# An antibody Fv against a sorting-domain β-sheet: a residue-by-residue notebook

The target is a secretion system C-terminal sorting domain-containing protein from unclassified Bacteroidota. Its site poses a mixed chemical problem. Strands offer oily and aromatic side chains, but lysine and glutamate sit among them, and a neighboring loop carries two more basic residues. A binder has to cover greasy surface while answering charges of both signs.

Everything said here about structure and binding comes from computational prediction; none of it has been measured.

Target sequence: MFPETSSQPCLYQNYPNPFYYSTKISYSFNEPGFVTLNIYDLQGRKIKSLVNEFQKAGTFSVIVGGSELTTGIYFYKMEVGNEYMDVKKLILLR

Starting antibody, heavy-chain and light-chain variable domains: VH: QVQLQESGPELVKPGASVKISCKASGYTFTRWEMSWVKQSNGKSLEWIGIIDPDSGNTNYNQKFKGKATLTVDQASSTAYMQLNSLTSEDSAVYYCVRQGFLGLGKTYWGQGTTLTVSS VL: DIVLTQSPSSIYASLGERVTLTCKASQDISGYLNWFQQKPGKSPKTLIYRTDELQDGVPSRFSGGGSGQDYSLTISSLEFEDIGIYYCLQNFFRPKTFGGGTRLEIK

Co-folded model of the target and the binder:
């Protein structure tokens, strides 16, 4: 029987999006692995490293505060075990 | 004032290994990705792979898996590429290329490292 | 792998002419295409990132355009210093891939 979490890594769209004060980025994966989760600006520069560690399987979330960023569009990217990668947009309206 | 300074030209024998360096300056090394590119015959360009200097994570063109190994030294702001089991087909100019995520933003090229593999 | 087909392979044009180079991708690359110039014996110099964004220090006579699979680089008025080979690079799919180049000569 498979666990109720995804059979493969999944990066979810942050909620709320757009956001004014804070947003939550959630992700899941079903096998232990080294996880990175980073935020990039429109110039392609890494702005923040949110996750950079080995994690056991499960569902996780990270809170991003609006005071940590300036108003605009950003990308966030998750990588697991050098094989999985996914990218989403987040939008701060303050 | 972003600069990428590659190591000097290499003349090596078949079967050997070589390690090419790329010293970065003028920017925060860990905030930008580093790609490596092979240029054969002064024209044909191939992307070898990319390394995130912050995490050390790599992604390789399948053609170069086992041939190339990418590493970084954060303390010296230097990226490295090791090429193994050299043959004459590996003779080329090799560039390090600083890129933003998805190739966004300003892109900078090293001066190139000429590798000649001859018996 | 995404194939980038550049055309024409060579251009001979007069000073002051408008020149357009094309780059066609085998799949939709969503505008993640860069253009760069390489002069003989020199390392490449990036001109355009993300379809139409001019890199600093690049003359305003250079412009980029396109979407989906079809992209172009335009030089509005050709200058002698524009001689060289022009390449496109797609950054959307991995492996990243290059076009075969367009050689630009004057006269």

Numbering runs sequentially along each chain. Binder residues are always labeled heavy-chain or light-chain; all others belong to the target. The oily patch includes Y40, F75, M85 and V87, with K77 and E79 close by. The loop from D41 to K46 holds Q43, G44 and the basic pair R45 and K46. Each mutant is compared with the baseline, the best design so far.

## CDR-H2 beside K46

The first mutant carries two heavy-chain changes in CDR-H2, D52T and T58S. In the baseline, D52 forms a salt bridge with K46, while T58 only grazes N82. The predicted effect is strongly negative, and the baseline stays as it is. The model finds no reliable placement for either new residue. A likely factor is that threonine has no negative charge to offer K46, though the two changes are not separated.

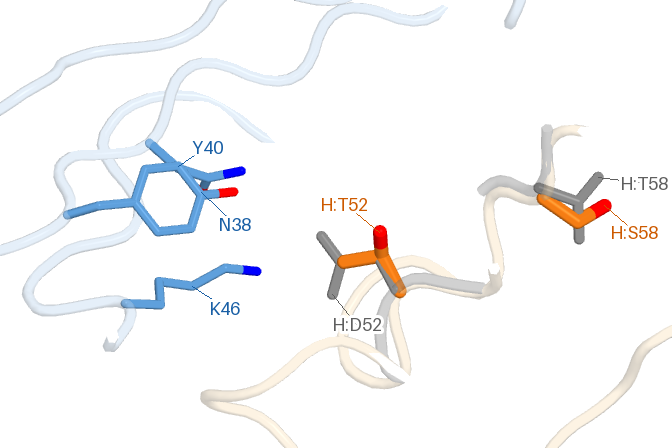
Close-up of heavy-chain D52T and T58S laid onto the earlier design's pose, with the old side chains gray, the new ones orange and target residues N38, Y40 and K46 blue. The close-ups each come from a single predicted structure, whose polar contacts are dashed; some don't hold up in repeat predictions, and the text doesn't count them.

## CDR-H3 and CDR-L3 over the strands

The next mutant pairs heavy-chain L104I in CDR-H3 with light-chain R94Y in CDR-L3. L104 rests against F75; R94 reaches nothing on the target reliably. Predicted binding is improved, and this mutant becomes the baseline. I104 now touches G44 as well as F75, and light-chain Y94 hydrogen-bonds to E79 and lies against it. Heavy-chain N57 also gains a hydrogen bond to N52, heavy-chain L102 meets V87, and light-chain F92 meets M85. Tyrosine probably suits this spot because it offers both a ring and a polar hydroxyl, but the pair shares the credit.

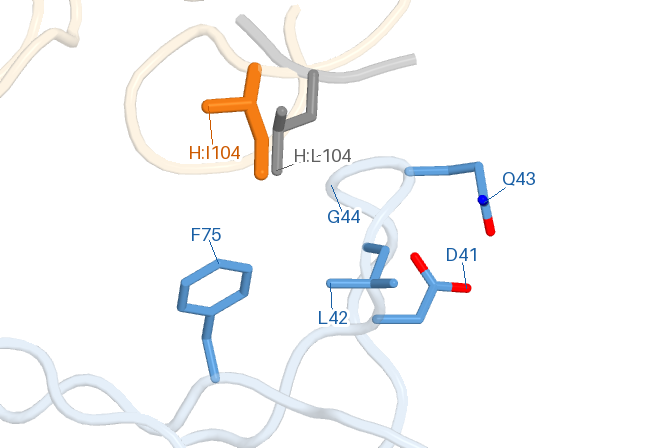
Close-up of heavy-chain L104I with target residues D41, L42, Q43, G44 and F75.

Two CDR-H3 changes follow, heavy-chain F101L and G105Y. F101 covers Y40, G44, F75 and V87 and shares a backbone-to-backbone hydrogen bond with G44; G105 just brushes Q43. The modelled interface improves, and the mutant is the new baseline. L101 keeps all those contacts and adds K77, while Y105 lays its ring against Q43. Heavy-chain E33 gains a hydrogen bond to Y40, N57 touches T36, and N59 hydrogen-bonds to E79. On the light chain, F92 loses M85 and Y94 loses its bond to E79. The extra side chain at 105 plausibly helps, but its share cannot be told from that of L101.

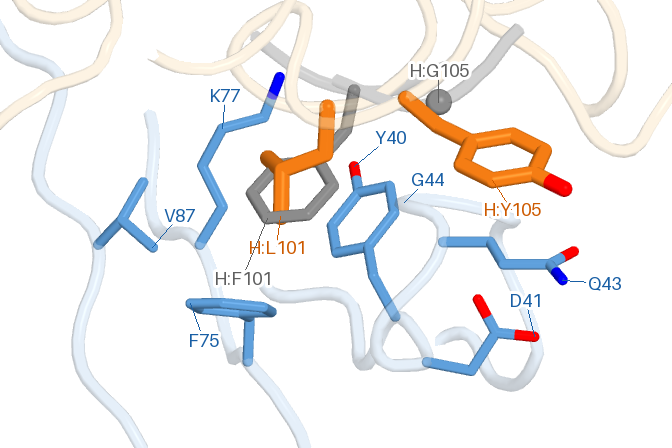
Close-up of heavy-chain F101L and G105Y with target residues Y40, D41, Q43, G44, F75, K77 and V87.

The light chain now takes both changes, R50K in CDR-L2 and Y94E in CDR-L3. R50 has no steady partner on the target. Y94 hydrogen-bonds to K77 and lies against M85. Predicted affinity decreases sharply, so the baseline is kept. K50 still finds no partner. E94 keeps M85 but sits near E79, a like charge, and its bond to K77 is gone; heavy-chain Y60 also loses its backbone hydrogen bond to N82. Repulsion between the two glutamates is a likely contributor.

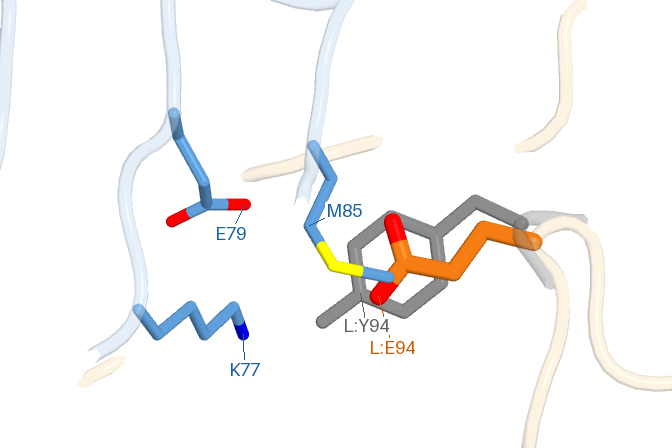
Close-up of light-chain Y94E with target residues K77, E79 and M85.

## CDR-H2 and CDR-H3 side by side

This mutant joins heavy-chain D52E in CDR-H2 to heavy-chain L101F in CDR-H3. D52 contacts K46 and holds a salt bridge with it; L101 covers Y40, G44, F75, K77 and V87 and pairs with G44 through the backbone. The mutant is predicted to weaken binding by a wide margin and is set aside. E52 keeps the salt bridge and adds a hydrogen bond to Y40, and F101 matches every contact of L101. What disappears lies nearby: E33 to Y40, N57 to T36, and N59 to E79. The larger side chains may disturb these neighbors, though the contacts do not say which change matters more.

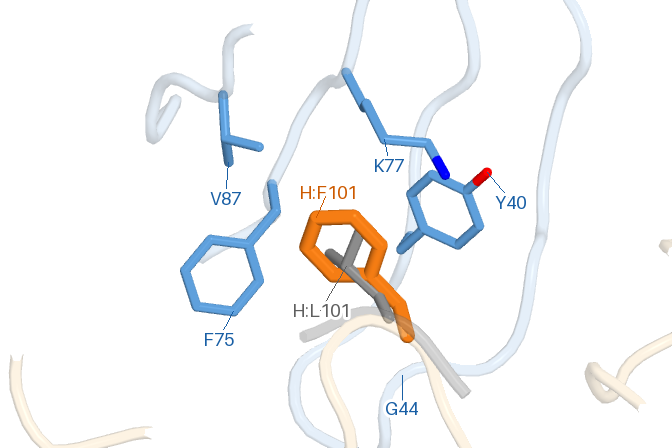
Close-up of heavy-chain L101F with target residues Y40, G44, F75, K77 and V87.

Two prolines come next, heavy-chain N57P in CDR-H2 and L101P in CDR-H3. N57 touches T36 and hydrogen-bonds to N52. L101 holds the same broad patch and the backbone pairing with G44. Predicted binding is greatly reduced, and the baseline is unchanged. Neither proline can be placed with confidence. Proline stiffens the chain and cannot imitate either side chain, which probably costs contacts at one or both positions.

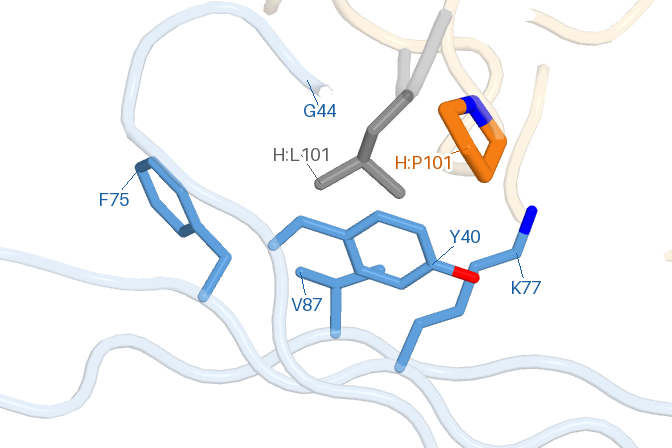
Close-up of heavy-chain L101P with target residues Y40, G44, F75, K77 and V87.

Heavy-chain D54W in CDR-H2 is now combined with heavy-chain L102V in CDR-H3. D54 contacts K46 and forms a salt bridge with it, while L102 rests on V87. The modelled interface deteriorates badly, and the baseline remains. The model settles on no dependable position for W54 or V102. Tryptophan removes a negative charge that faces a lysine, a plausible source of trouble; valine is also shorter than leucine, so the loss may be shared.

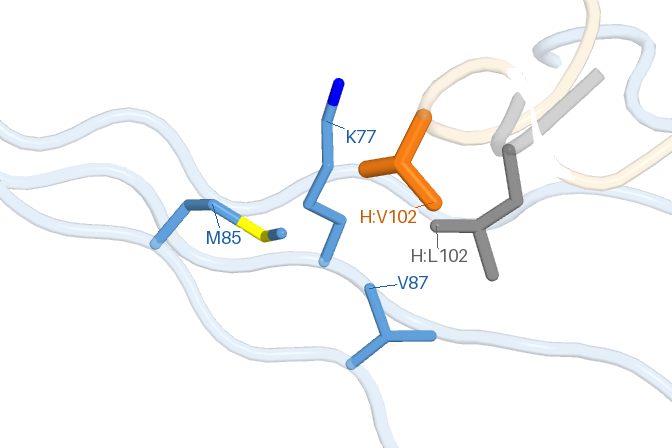
Close-up of heavy-chain L102V with target residues K77, M85 and V87.

## Heavy-chain Y105 and light-chain Y94

One mutant changes both tyrosines: heavy-chain Y105G and light-chain Y94R. Y105 lies against Q43; Y94 hydrogen-bonds to K77 and touches M85. The predicted effect is negative, plainly so, and the baseline stands. G105 merely skims Q43. R94 gains a salt bridge with E79, but it also comes close to K77, another positive charge, and no longer rests on M85. Heavy-chain R31 loses its side-chain bond to the K46 backbone, E33 its bond to Y40, and N57 its contact with T36. The gain at E79 apparently does not repay these losses.

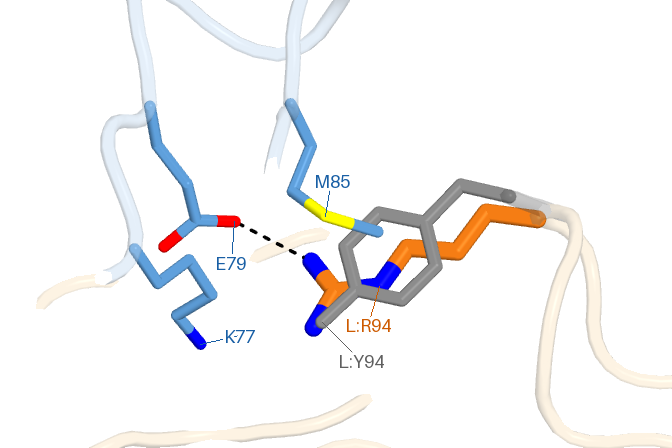
Close-up of light-chain Y94R with target residues K77, E79 and M85.

The same two positions now carry heavy-chain Y105H and light-chain Y94F. The old contacts are as before: Y105 on Q43, Y94 with K77 and M85. Predicted affinity decreases heavily, and the baseline is retained. Neither new side chain has a trustworthy position. Phenylalanine keeps the ring but lacks the hydroxyl, so it cannot make the side-chain hydrogen bond to K77; that is a likely part of the loss, with histidine's share unknown.

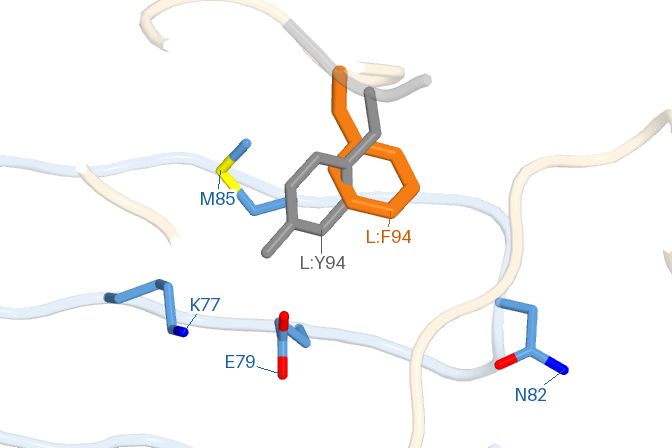
Close-up of light-chain Y94F with target residues K77, E79, N82 and M85.

## The CDR-H3 loop from G100 to Y105

Heavy-chain L102M and Y105D are made together. L102 sits on V87 and Y105 on Q43. The mutant is predicted to weaken binding severely, leaving the baseline in place. Both new residues lack a confident placement. Aspartate swaps a broad ring for a small charged group, which probably covers Q43 less well; what methionine does remains unclear.

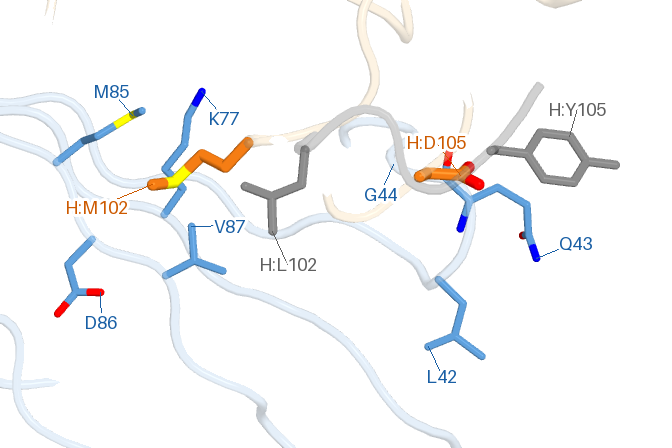
Close-up of heavy-chain L102M and Y105D with target residues L42, Q43, G44, K77, M85, D86 and V87.

The next pair is heavy-chain L101Y and Y105F. L101 spans Y40, G44, F75, K77 and V87 with its backbone bond to G44, and Y105 covers Q43. Predicted binding is much reduced, and the baseline does not move. No firm position emerges for Y101 or F105. Tyrosine is bulkier and more polar than leucine, so it may fit the oily patch poorly. The contacts do not explain what the loss of the hydroxyl at 105 does.

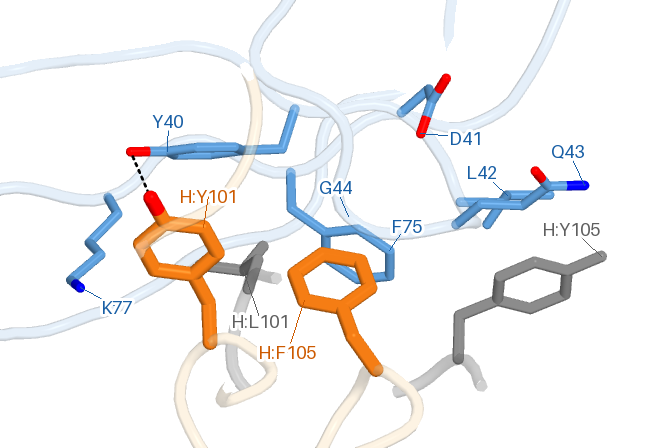
Close-up of heavy-chain L101Y and Y105F with target residues Y40, D41, L42, Q43, G44, F75 and K77.

Heavy-chain L102P and I104L then appear in one mutant. L102 meets V87; I104 touches Q43, G44 and F75. The modelled interface deteriorates markedly, and the baseline is kept. Neither P102 nor L104 is placed reliably. Proline's rigidity is a reasonable suspect, but the return to leucine at 104 could also contribute.

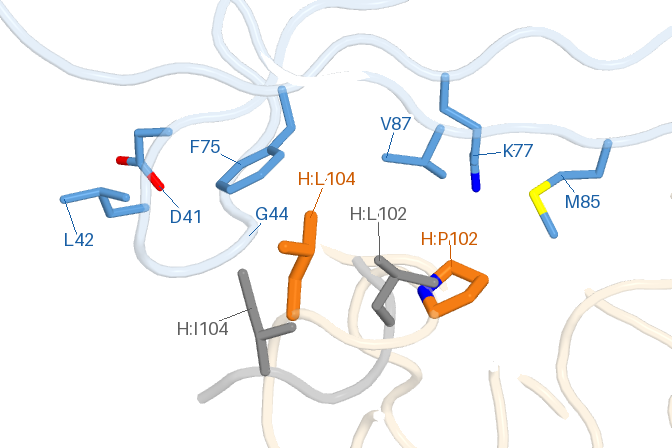
Close-up of heavy-chain I104L and L102P with target residues D41, L42, G44, F75, K77, M85 and V87.

A further mutant holds heavy-chain G100S and L102F. G100 grazes G44, and L102 rests on V87. The predicted effect is strongly negative; the baseline is untouched. Yet the local contacts grow: S100 settles against G44, and F102 reaches M85 as well as V87. Elsewhere, E33 loses Y40, N57 loses T36, and N59 loses E79. The added bulk may cost more around the loop than it gains beneath it.

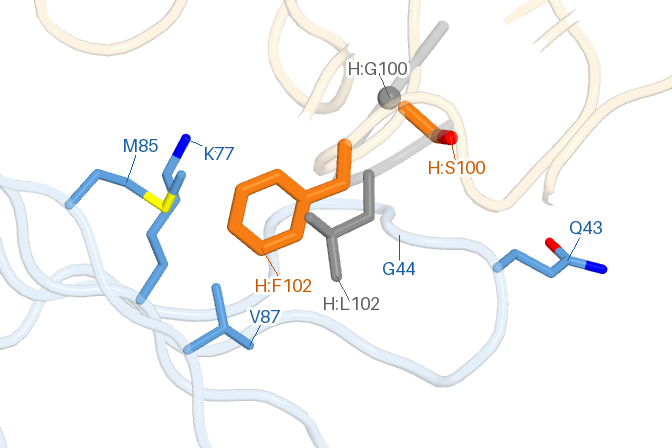
Close-up of heavy-chain L102F and G100S with target residues Q43, G44, K77, M85 and V87.

## CDR-H2 and its neighbors

Here heavy-chain S55E in CDR-H2 is paired with light-chain F92K in CDR-L3. S55 skims K46 and N52, and F92 has only a marginal touch on M85. The mutant is predicted to strengthen binding and becomes the baseline. E55 forms a salt bridge with K46, hydrogen-bonds to S49 and N52, and lies against N52. K92 still only skims M85. Light-chain Y94 regains a hydrogen bond to E79, while heavy-chain N59 loses its own. A negative charge facing K46 is the likeliest benefit, although F92K is never tested apart from it.

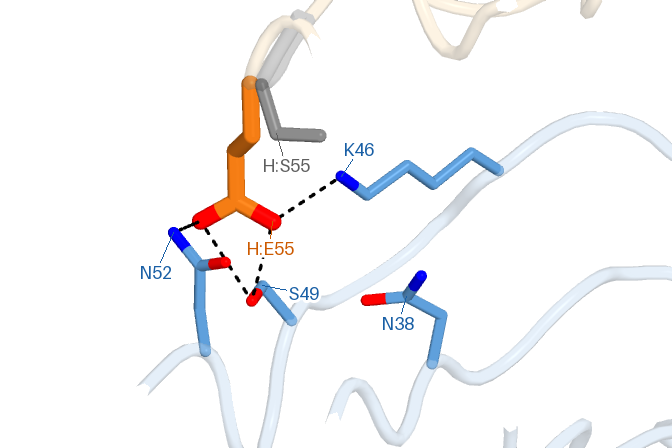
Close-up of heavy-chain S55E with target residues N38, K46, S49 and N52.

On this baseline, heavy-chain D52L and L101V are changed together. D52 contacts K46 and forms a salt bridge with it; L101 has its usual patch and backbone bond. Predicted affinity decreases by a large amount, and the baseline holds. L52 still touches K46 but cannot pair with its charge, and V101 keeps everything except V87. N59 regains E79, but E55 and N57 both lose hydrogen bonds to N52, and Y60 loses its backbone bond to N82. The lost charge pair is a probable cause, perhaps alongside the shorter side chain at 101.

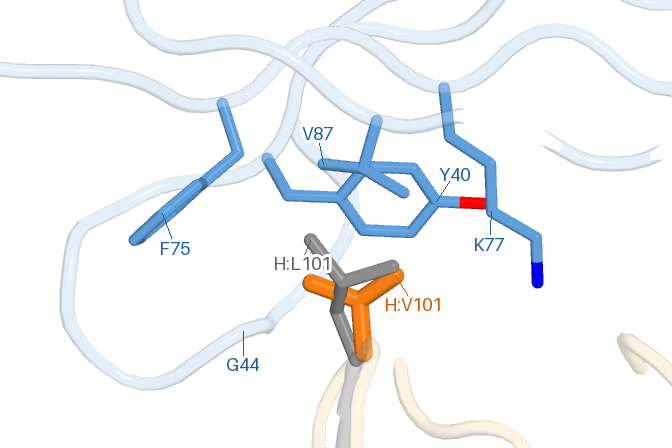
Close-up of heavy-chain L101V with target residues Y40, G44, F75, K77 and V87.

## CDR-H1 against the basic loop

Heavy-chain W32Q in CDR-H1 is combined with light-chain Y94W in CDR-L3. W32 lies across Q43 and R45; Y94 hydrogen-bonds to K77 and E79 and touches M85. Predicted binding is greatly reduced, so the baseline continues. Q32 and W94 both lack a dependable placement. Glutamine gives up the broad aromatic surface over Q43 and R45, which likely hurts, but the bulkier ring at 94 may be equally to blame.

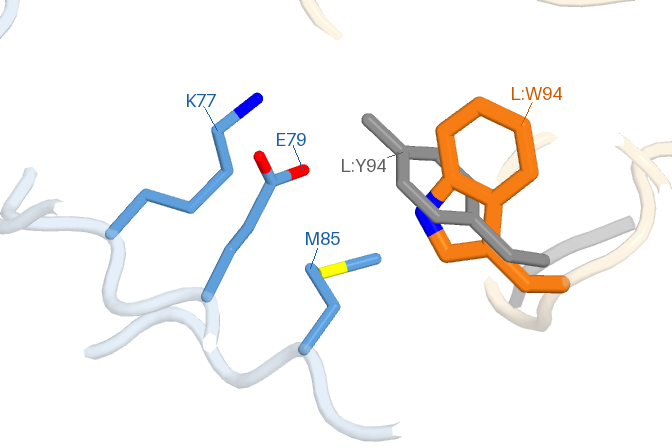
Close-up of light-chain Y94W laid onto the earlier design's pose with target residues K77, E79 and M85.

Heavy-chain R31Y in CDR-H1 joins heavy-chain Y105N in CDR-H3. R31 rests on R45, pairs with K46 backbone to backbone, and hydrogen-bonds through its side chain to the K46 backbone. Y105 covers Q43. The mutant is predicted to weaken binding strongly, and the baseline stays. Y31 keeps the first two contacts but loses the third, and N105 only brushes Q43 and G44. W32 gains G44, L102 gains M85, and Y94 rests on E79; E33 loses Y40, K65 loses N82, and I104 loses Q43. Less coverage of Q43 by the smaller asparagine is one plausible reason.

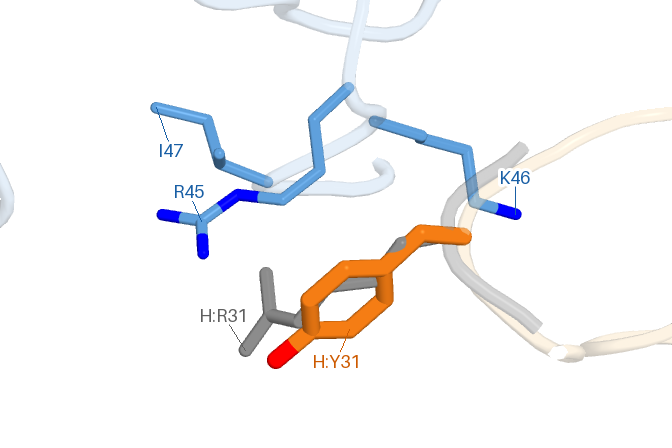
Close-up of heavy-chain R31Y with target residues R45, K46 and I47.

## The whole interface

The best design is therefore the S55E and F92K mutant. It differs from the start by heavy-chain S55E, F101L, L104I and G105Y and light-chain F92K and R94Y, and its predicted binding is far better than the starting antibody's.

Final antibody, heavy-chain and light-chain variable domains: VH: QVQLQESGPELVKPGASVKISCKASGYTFTRWEMSWVKQSNGKSLEWIGIIDPDEGNTNYNQKFKGKATLTVDQASSTAYMQLNSLTSEDSAVYYCVRQGLLGIYKTYWGQGTTLTVSS VL: DIVLTQSPSSIYASLGERVTLTCKASQDISGYLNWFQQKPGKSPKTLIYRTDELQDGVPSRFSGGGSGQDYSLTISSLEFEDIGIYYCLQNKFYPKTFGGGTRLEIK

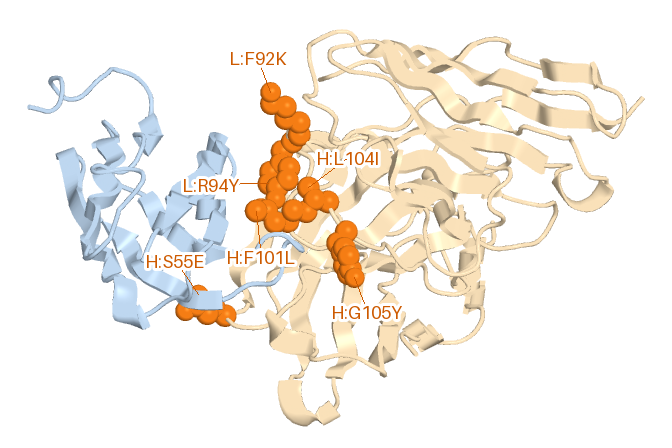
The whole final complex, with the target pale blue, the binder pale orange and the side chains that differ from the start shown as orange spheres.

## What this target wants from a binder

The predictions favor acids opposite K46. Heavy-chain D52, D54 and E55 all form salt bridges with it, and every mutant that alters D52 or D54 does far worse, though always with a second change present. Even D52E, which keeps the charge, sits in a losing pair.

Over Y40, F75 and V87, they favor compact aliphatic side chains: L101, L102 and I104 in CDR-H3. Phenylalanine, tyrosine, valine and proline at 101 all appear in losing mutants, as do valine, methionine, proline and phenylalanine at 102. More contact is not enough, as F102 shows.

At heavy-chain 105, tyrosine over Q43 is favored; glycine, histidine, aspartate, phenylalanine and asparagine all come with losses. At light-chain 94, between K77 and E79, a neutral tyrosine is favored. Either charge meets a like charge there, and neither phenylalanine nor tryptophan succeeds.

In CDR-H1, the predictions support keeping R31 and W32 against the basic loop, and E33, never varied, pairs with K77. Because changes came in pairs, these are preferences rather than proven single-residue effects. The safest reading is to keep the acids near K46, the aliphatic CDR-H3 core and both tyrosines, and to avoid proline, misplaced charge and extra bulk there.